Nanobody design against a DUF1801 domain-containing protein

The target was a DUF1801 domain-containing protein from a Chloroflexota bacterium.

Target sequence: MSDPVGEAVGDLAVELAEAIEGVASSLDPRPSRGSSDGATVWSIGGSPIASLFAASASFRVGPEIGAAARNTPDAAASPLGRDWVAFSPPRLDGHALDRLVAWFGAAYRRAR

Starting nanobody, numbered sequentially along the chain: EVQLVESGGGLVQAGGSLRLSCVASGITLGNNIMAWYRQPPGNERDWVATIYGKKRLYADSVKGRFTVSRDNAKNTLYLQMNSLEPEDTATYYCWDLLNRIWGQGTLVTVSS

Folding the sequences together gives this model.
Amino acid sequence: MSDPVGEAVGDLAVELAEAIEGVASSLDPRPSRGSSDGATVWSIGGSPIASLFAASASFRVGPEIGAAARNTPDAAASPLGRDWVAFSPPRLDGHALDRLVAWFGAAYRRAR
Amino acid sequence: EVQLVESGGGLVQAGGSLRLSCVASGITLGNNIMAWYRQPPGNERDWVATIYGKKRLYADSVKGRFTVSRDNAKNTLYLQMNSLEPEDTATYYCWDLLNRIWGQGTLVTVSS
Repeated sequence: MSDPVGEAVGDLAVELAEAIEGVASSLDPRPSRGSSDGATVWSIGGSPIASLFAASASFRVGPEIGAAARNTPDAAASPLGRDWVAFSPPRLDGHALDRLVAWFGAAYRRAR
Repeated sequence: EVQLVESGGGLVQAGGSLRLSCVASGITLGNNIMAWYRQPPGNERDWVATIYGKKRLYADSVKGRFTVSRDNAKNTLYLQMNSLEPEDTATYYCWDLLNRIWGQGTLVTVSS
């Protein structure tokens, strides 16, 4: 069975962006959305809390949650620093979406 | 106090249909990301369906048979289950992904 990773990554990046923005739109205050160096960035009070580059999402959850989160499937160290976790699921199923929402929620609560 | 209360479970013959409801109180569902999970007897909870914005995601095992929806006027999440099979036997739970809240569950038993 061939893996359609190339095209799926493009579609997956759109799916991830839509999911993160969907969570953001349900929060008050709503995180602002912007761009930086090819990434989409969500911020509270000018402080970044989430970043999406291609199909890799990073969430600023703090060093303790960040360290624990790296033991989770598809999670890794983020190039943005120790207080971030990078999340790169191969597809956005219900389990991946639950992880994404949990980490965005944690990043939001930390920044607020 | 935030609560999610499932109902609509019961005994049904294979090939039959059921509609589950999940009524929220203490929160407005609005555009919250919501999901259905199920726990077969003696097994772990498995993801069934997720709804956010205009998107509906389904586990492969239920695609084409189950439909997730919501009625914001009634603050209620639904799961329409058609063409039920004995393997669909489980306690079904609704889940608020952002607020991290489970309902109490409703039992569905599908007999052959």

All structures and binding outcomes here are computed predictions, with no experimental measurements behind them.

Step 1. Introducing Ile33 to Tyr into the binder's CDR1 increased its predicted affinity over the starting design. Isoleucine had touched only target Val23. Tyrosine kept that contact, reached Gly22, Leu97 and Val101 on the target, and hydrogen-bonded to the backbone of Ala19 and Val23. The larger ring probably helped by covering more of this nonpolar patch, which spans neighbouring helices. This design became the reference.

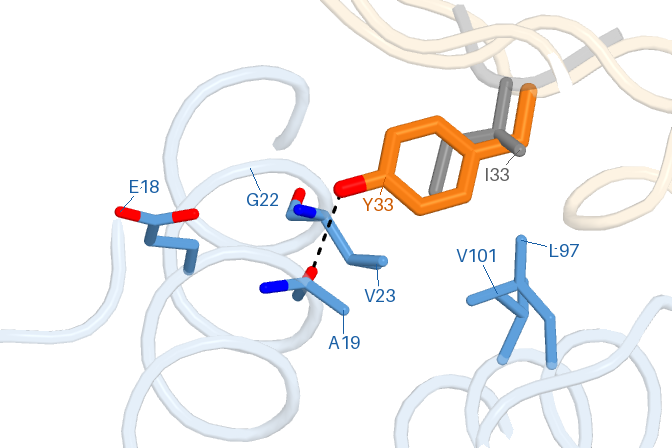
Ile33 to Tyr near target Ala19, Gly22, Val23, Leu97 and Val101, with the old side chain gray, the new one orange and target residues blue. Dashes in these pictures mark polar contacts in a single prediction; the discussion ignores those that don't recur across predictions.

Step 2. Leu97 to Phe with Arg100 to Pro, both in CDR3, made predicted binding far weaker. In the reference, binder Leu97 lay against target Leu97, Asp98 and Val101, while binder Arg100 formed a salt bridge with Asp98 and touched Ala102. The variant could not be placed reliably. Proline removed the charge and would restrict the loop's backbone, but the phenylalanine may also have contributed.

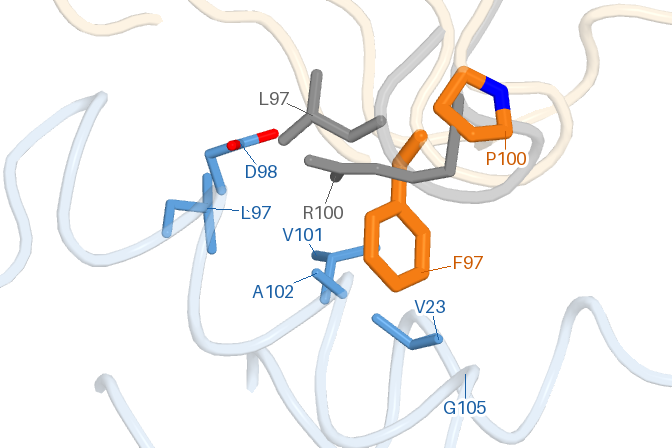
Leu97 to Phe and Arg100 to Pro, laid onto the reference pose beside target Leu97, Asp98, Val101 and Ala102.

Step 3. With Leu97 to Phe and Arg100 to Leu, the binder was predicted to grip the target far more loosely than the reference did. Again no dependable pose emerged, so proline's backbone constraint was not needed for such a loss. Both variants lacked the arginine that paired with target Asp98, and both had a bulkier residue at binder position 97.

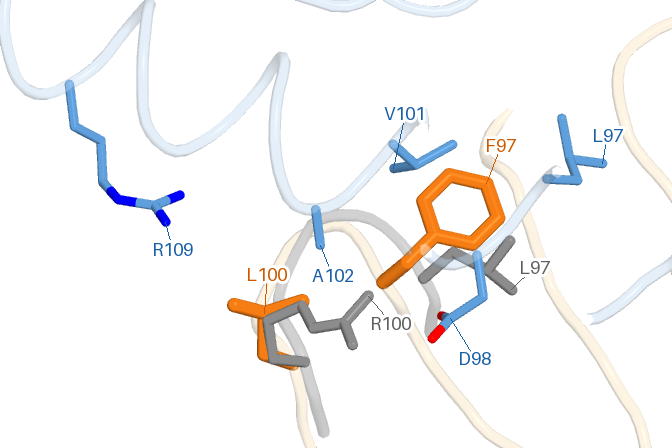
Leu97 to Phe and Arg100 to Leu, superimposed on the reference pose near target Leu97, Asp98, Val101 and Ala102.

Step 4. Swapped into the reference, Tyr33 to Val and Arg100 to His severely impaired predicted binding. Valine reached only target Val23, giving up tyrosine's wider coverage and backbone hydrogen bonds. Histidine, shorter than arginine and usually uncharged, lost the Asp98 salt bridge and merely grazed target Arg109. A new hydrogen bond from binder Tyr37 to target Asp98 did not compensate.

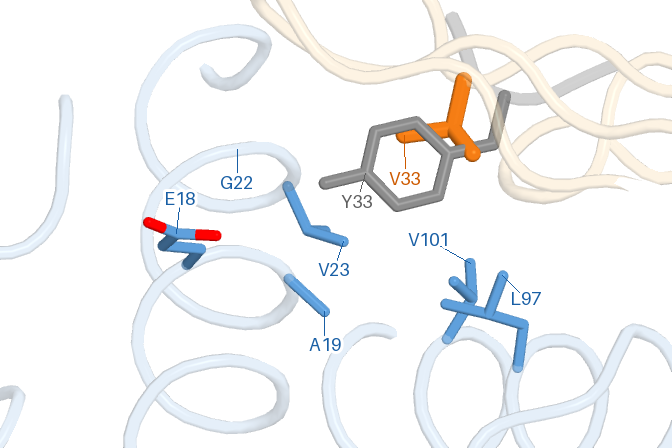
Tyr33 to Val near target Ala19, Gly22, Val23, Leu97 and Val101.

Step 5. Introducing Leu97 to Phe and Leu98 to His into CDR3 greatly decreased predicted affinity. Binder Leu98 had rested against target Leu27 and Val101, and a polar histidine may have suited that hydrophobic surface poorly. With no trustworthy pose, the cause remained uncertain, but this loss came with binder Arg100 still present.

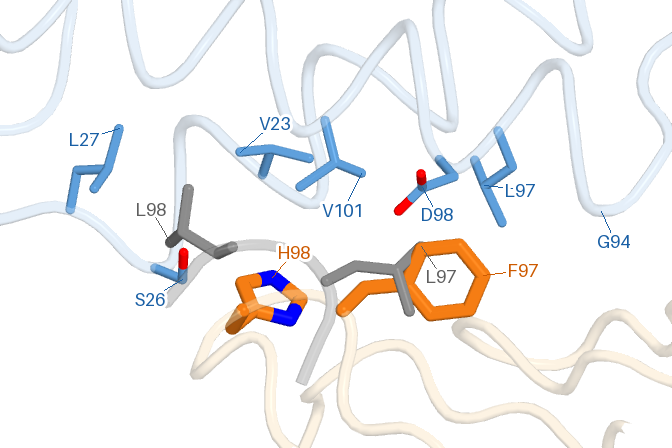
Leu97 to Phe and Leu98 to His beside target Leu27, Leu97, Asp98 and Val101.

Step 6. Leu98 to Tyr alone made predicted binding much weaker. It put a larger aromatic side chain where leucine had met target Leu27 and Val101, and the complex could no longer be modelled with confidence. The substitution was unfavorable in this sequence, but there were no new contacts to show why.

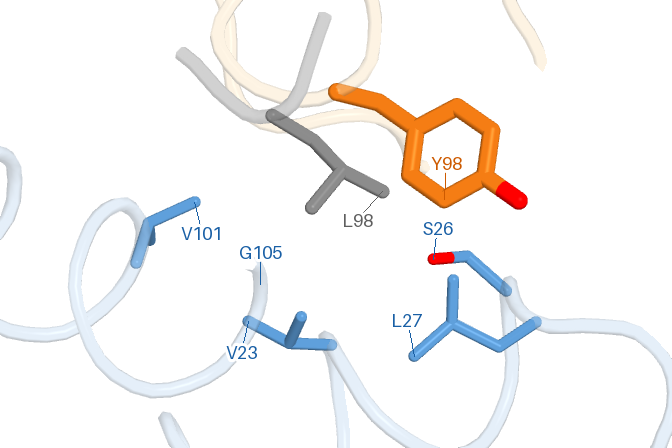
Leu98 to Tyr, laid onto the reference pose near target Val23, Leu27, Val101 and Gly105.

Step 7. Once Leu97 to Tyr and Leu98 to Thr were made, the modelled grip was far looser than that of the reference. Binder Tyr97 kept leucine's contacts and added a hydrogen bond to the backbone of target Gly94, while binder Asp60 gained a salt bridge with target Arg91. However, the small, polar Thr98 lost hold of target Leu27 and Val101, and binder Arg100 left target Ala102. The lost nonpolar contact may have outweighed the polar gains.

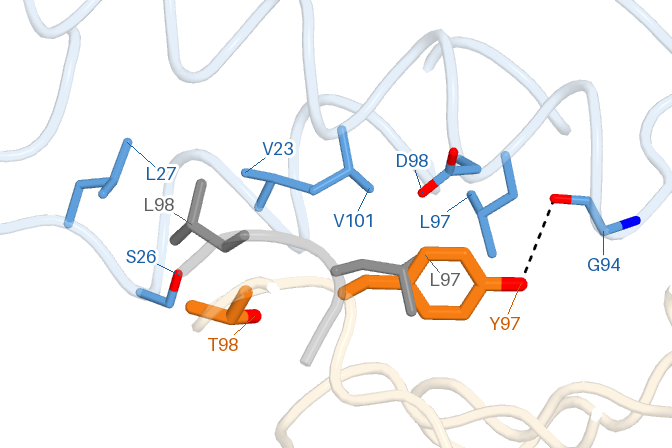
Leu97 to Tyr and Leu98 to Thr near target Leu27, Gly94, Leu97, Asp98 and Val101.

Step 8. Placed in the reference, Met34 to Ile in CDR1 and Asn99 to Leu in CDR3 boosted predicted binding. Neither position made lasting contact with the target before or after. Binder Leu98 gained contact with target Val23, while binder Trp47 and Tyr52 lost theirs with target Asp93 and Ala19, respectively. These shifts did not clearly explain the gain, though an indirect effect on loop shape was plausible. Both mutations entered the reference.

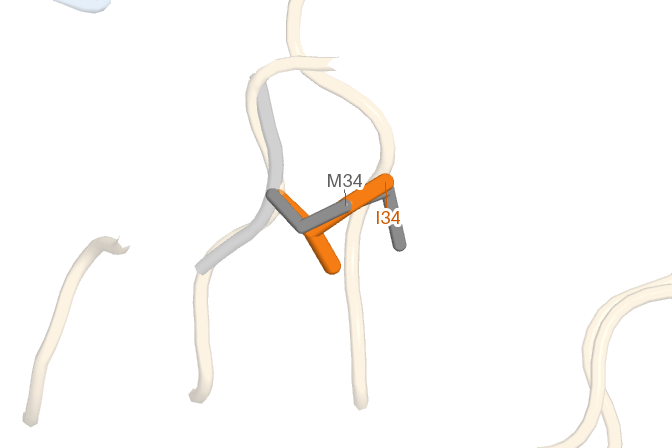
Met34 to Ile, with no target residue close enough to be drawn.

Step 9. Introducing Lys54 to Thr into CDR2 left predicted affinity essentially unchanged. Neither side chain engaged the target consistently, which probably explains why removing the charge mattered so little. The reference kept Lys54.

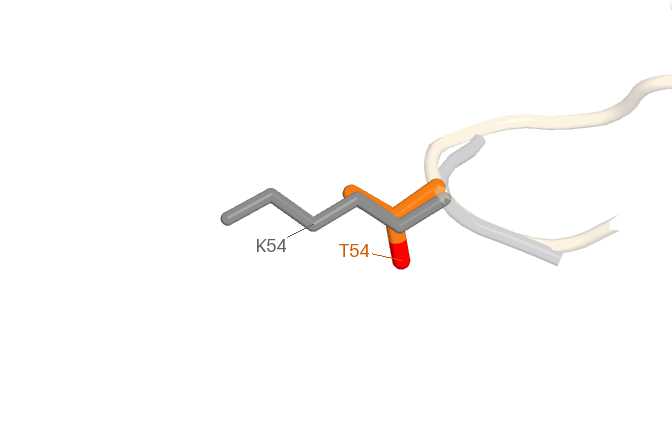
Lys54 to Thr, with no target residue near enough to appear.

Step 10. Thr28 to Asn with Tyr33 to Phe, both in CDR1, made predicted binding about the same. Binder position 28 stayed clear of the target. Phenylalanine lost the hydrogen bond to target Ala19 but kept the ring's contacts with Ala19, Gly22, Val23, Leu97 and Val101, and binder Tyr52 touched Ala19 again. This suggested that the ring mattered more than the hydroxyl. Neither mutation was retained.

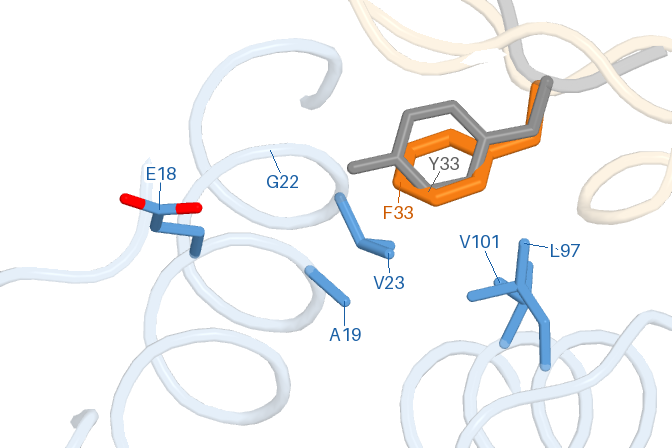
Tyr33 to Phe beside target Ala19, Gly22, Val23, Leu97 and Val101.

Step 11. With Thr50 to Lys in CDR2 and Arg100 to Leu, the binder was expected to hold the target far more loosely than the reference did. Threonine had only brushed target Gly94 and Leu97. The pair put a long, charged side chain there and removed the arginine that bridged to target Asp98. No reliable pose resulted, and the two effects could not be separated.

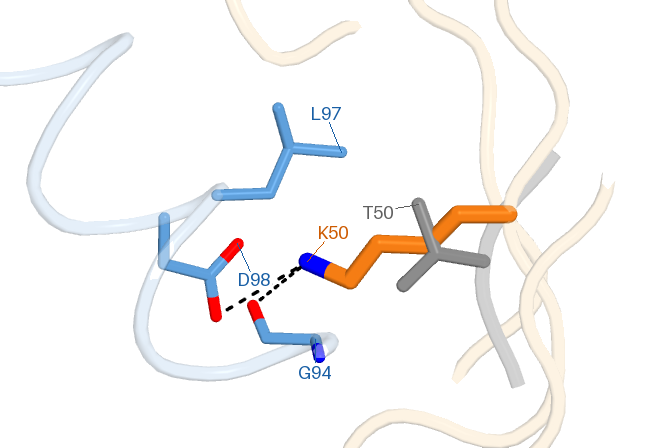
Thr50 to Lys near target Gly94, Leu97 and Asp98.

Step 12. Swapped into the reference, Lys55 to Gln in CDR2 and Arg100 to Asp sharply impaired predicted binding. Glutamine lost the salt bridge to target Glu18. Aspartate, probably repelled by target Asp98, made only a glancing contact with Arg109. The binder shifted, and its Tyr33 lost the Ala19 hydrogen bond and contact with target Gly22 and Leu97. Binder Tyr37 and Thr50 now hydrogen-bonded to target Asp98, and binder Tyr52 reached target Val101, without making up the loss.

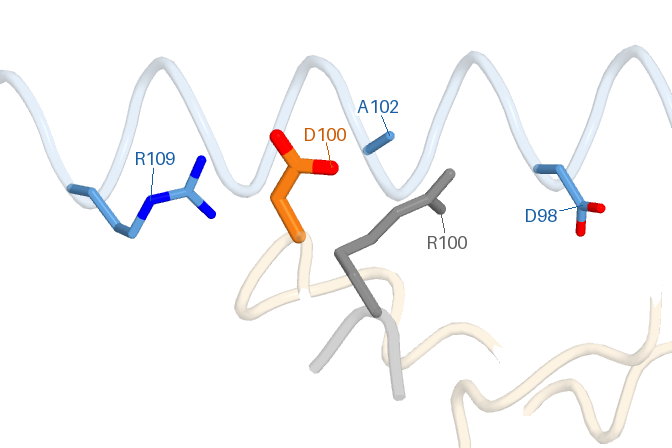
Arg100 to Asp near target Asp98, Ala102 and Arg109.

Step 13. Introducing Thr50 to Asn and, in CDR3, Trp95 to Arg greatly reduced predicted affinity. Asparagine settled against target Leu97, and arginine replaced tryptophan's hydrogen bond to target Asp98 with a salt bridge. Binder Tyr37 also bonded to Asp98, and binder Tyr52 touched target Ala19. These apparent gains did not explain the outcome. Losing the indole's bulk or partly burying a charge may have been costly, though asparagine could have shared the blame.

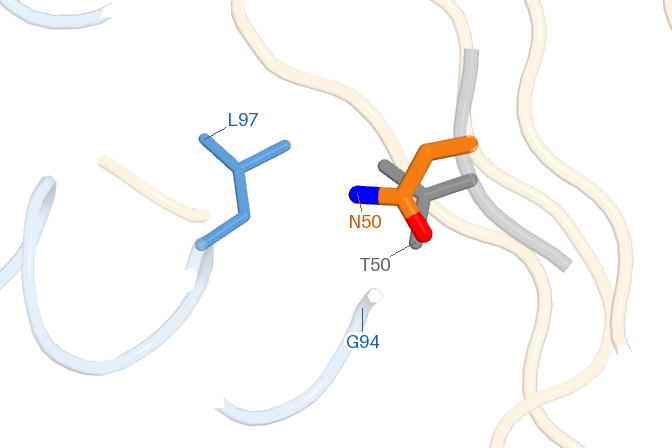
Thr50 to Asn beside target Gly94 and Leu97.

Step 14. Asn32 to Arg in CDR1 with Leu98 to Tyr made predicted binding stronger, and both entered the reference. Binder position 32 had no persistent target contact either way. Tyr98 kept leucine's contacts with target Leu27 and Val101 and traded Val23 for Gly105, where the absence of a side chain may have left room for a ring. The same substitution had been strongly unfavorable in step 6, before Ile34, Leu99 and Arg32 were present. Its effect therefore seemed to depend on the surrounding binder sequence, and neither mutation could be credited alone.

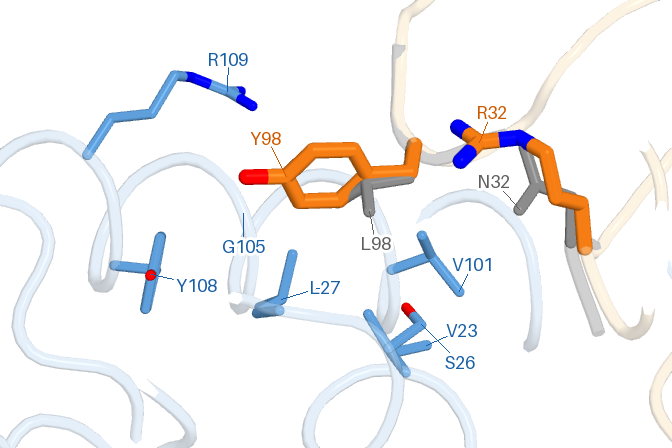
Leu98 to Tyr and Asn32 to Arg, with target Val23, Leu27, Val101 and Gly105.

Step 15. After Thr50 to Lys and Arg100 to Pro, the modelled grip was far looser than that of the reference. Arginine had held target Asp98 through both a salt bridge and a backbone hydrogen bond, and touched Ala102; proline did none of this. Lysine took over the salt bridge and lay against target Gly94 and Leu97. The pose moved, bringing binder Arg32 to target Ser26 and binder Tyr37 to Asp98, but pulling binder Tyr33 off target Ala19 and Gly22. Supplying the charge from another position was apparently no substitute.

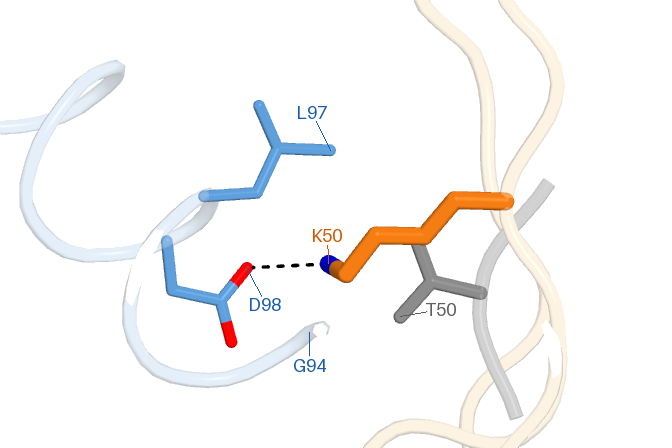
Thr50 to Lys with target Gly94, Leu97 and Asp98.

Step 16. Placed in the reference, Leu57 to Met in CDR2 and Arg100 to Leu badly impaired predicted binding. Binder Leu57 had touched target Asp93, and the variant gave no dependable pose. Methionine was a fairly conservative replacement, so the loss of arginine's bonds to target Asp98 was the likelier cause.

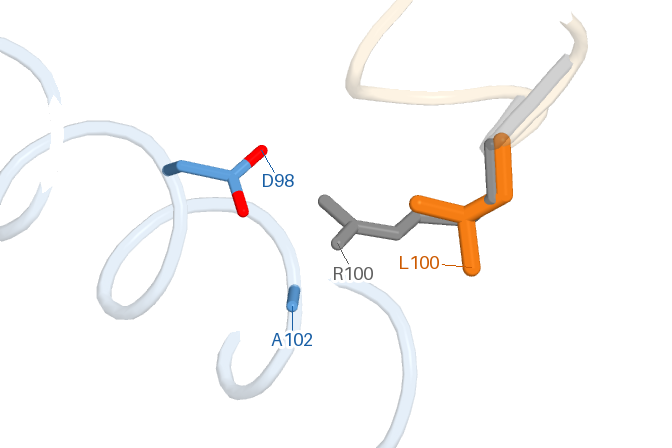
Arg100 to Leu, laid onto the reference pose near target Asp98 and Ala102.

Step 17. Introducing Tyr33 to Thr and Lys55 to Asn greatly decreased predicted affinity. Threonine lost the bond to target Ala19 and only skimmed Val23 and Leu97, while asparagine reduced the salt bridge with target Glu18 to a hydrogen bond. Binder Tyr98 also left target Val101, and binder Arg100 lost its backbone bond and its contact with target Ala102. Added contacts from binder Thr50 and Tyr52 did not compensate. As in step 4, a small residue at position 33 probably left the nonpolar patch poorly covered.

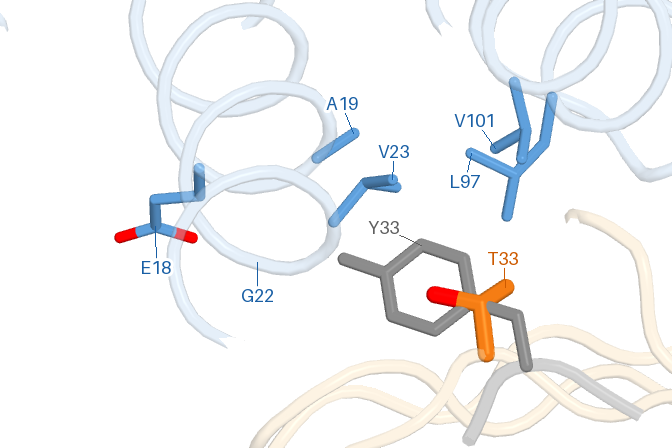
Tyr33 to Thr near target Glu18, Ala19, Val23, Leu97 and Val101.

The best design was the reference from step 14, carrying Asn32 to Arg, Ile33 to Tyr, Met34 to Ile, Leu98 to Tyr and Asn99 to Leu. It was predicted to bind far better than the start, with a confidently modelled interface.

Final sequence: EVQLVESGGGLVQAGGSLRLSCVASGITLGNRYIAWYRQPPGNERDWVATIYGKKRLYADSVKGRFTVSRDNAKNTLYLQMNSLEPEDTATYYCWDLYLRIWGQGTLVTVSS

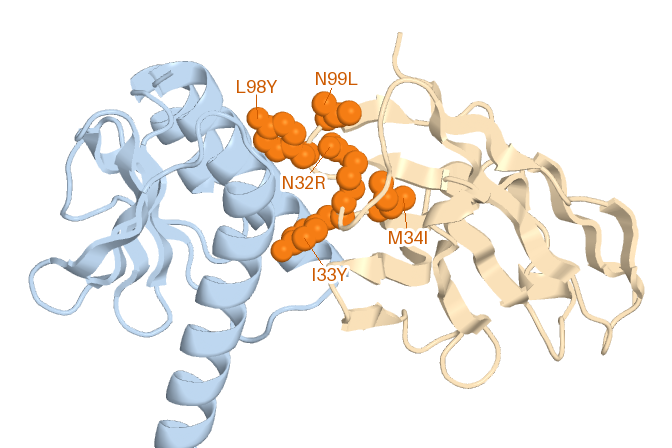
The whole final complex, with the target pale blue, the binder pale orange and side chains that differ from the start as orange spheres.

The predictions favored broad coverage of the target's nonpolar surface. Binder position 33 did best with an aromatic ring across target Ala19, Gly22, Val23, Leu97 and Val101, with tyrosine and phenylalanine appearing comparable. Leucine at binder position 97 covered target Leu97 and Val101. Position 98 favored a large, mostly hydrophobic residue against target Leu27 and Val101, but tyrosine was favorable only alongside Arg32, Ile34 and Leu99, none of which steadily touched the target. Binder Trp47, Tyr52 and Leu57 completed the interface at target Gly94, Leu97 and Asp93, respectively.

The predictions also favored keeping binder Arg100 and Trp95 on target Asp98, and binder Lys55 on target Glu18. Every variant lacking Arg100 fared far worse, whichever other mutation accompanied it. Other changes to avoid were small residues at binder position 33, aromatics at 97, histidine or threonine at 98, and lysine or asparagine at 50. All of these, like the replacements of Trp95 and Lys55, were tried only in pairs, so their individual costs remained uncertain. Extra polar contacts, including new ones to target Asp98, never made up for disturbing this arrangement in the predictions.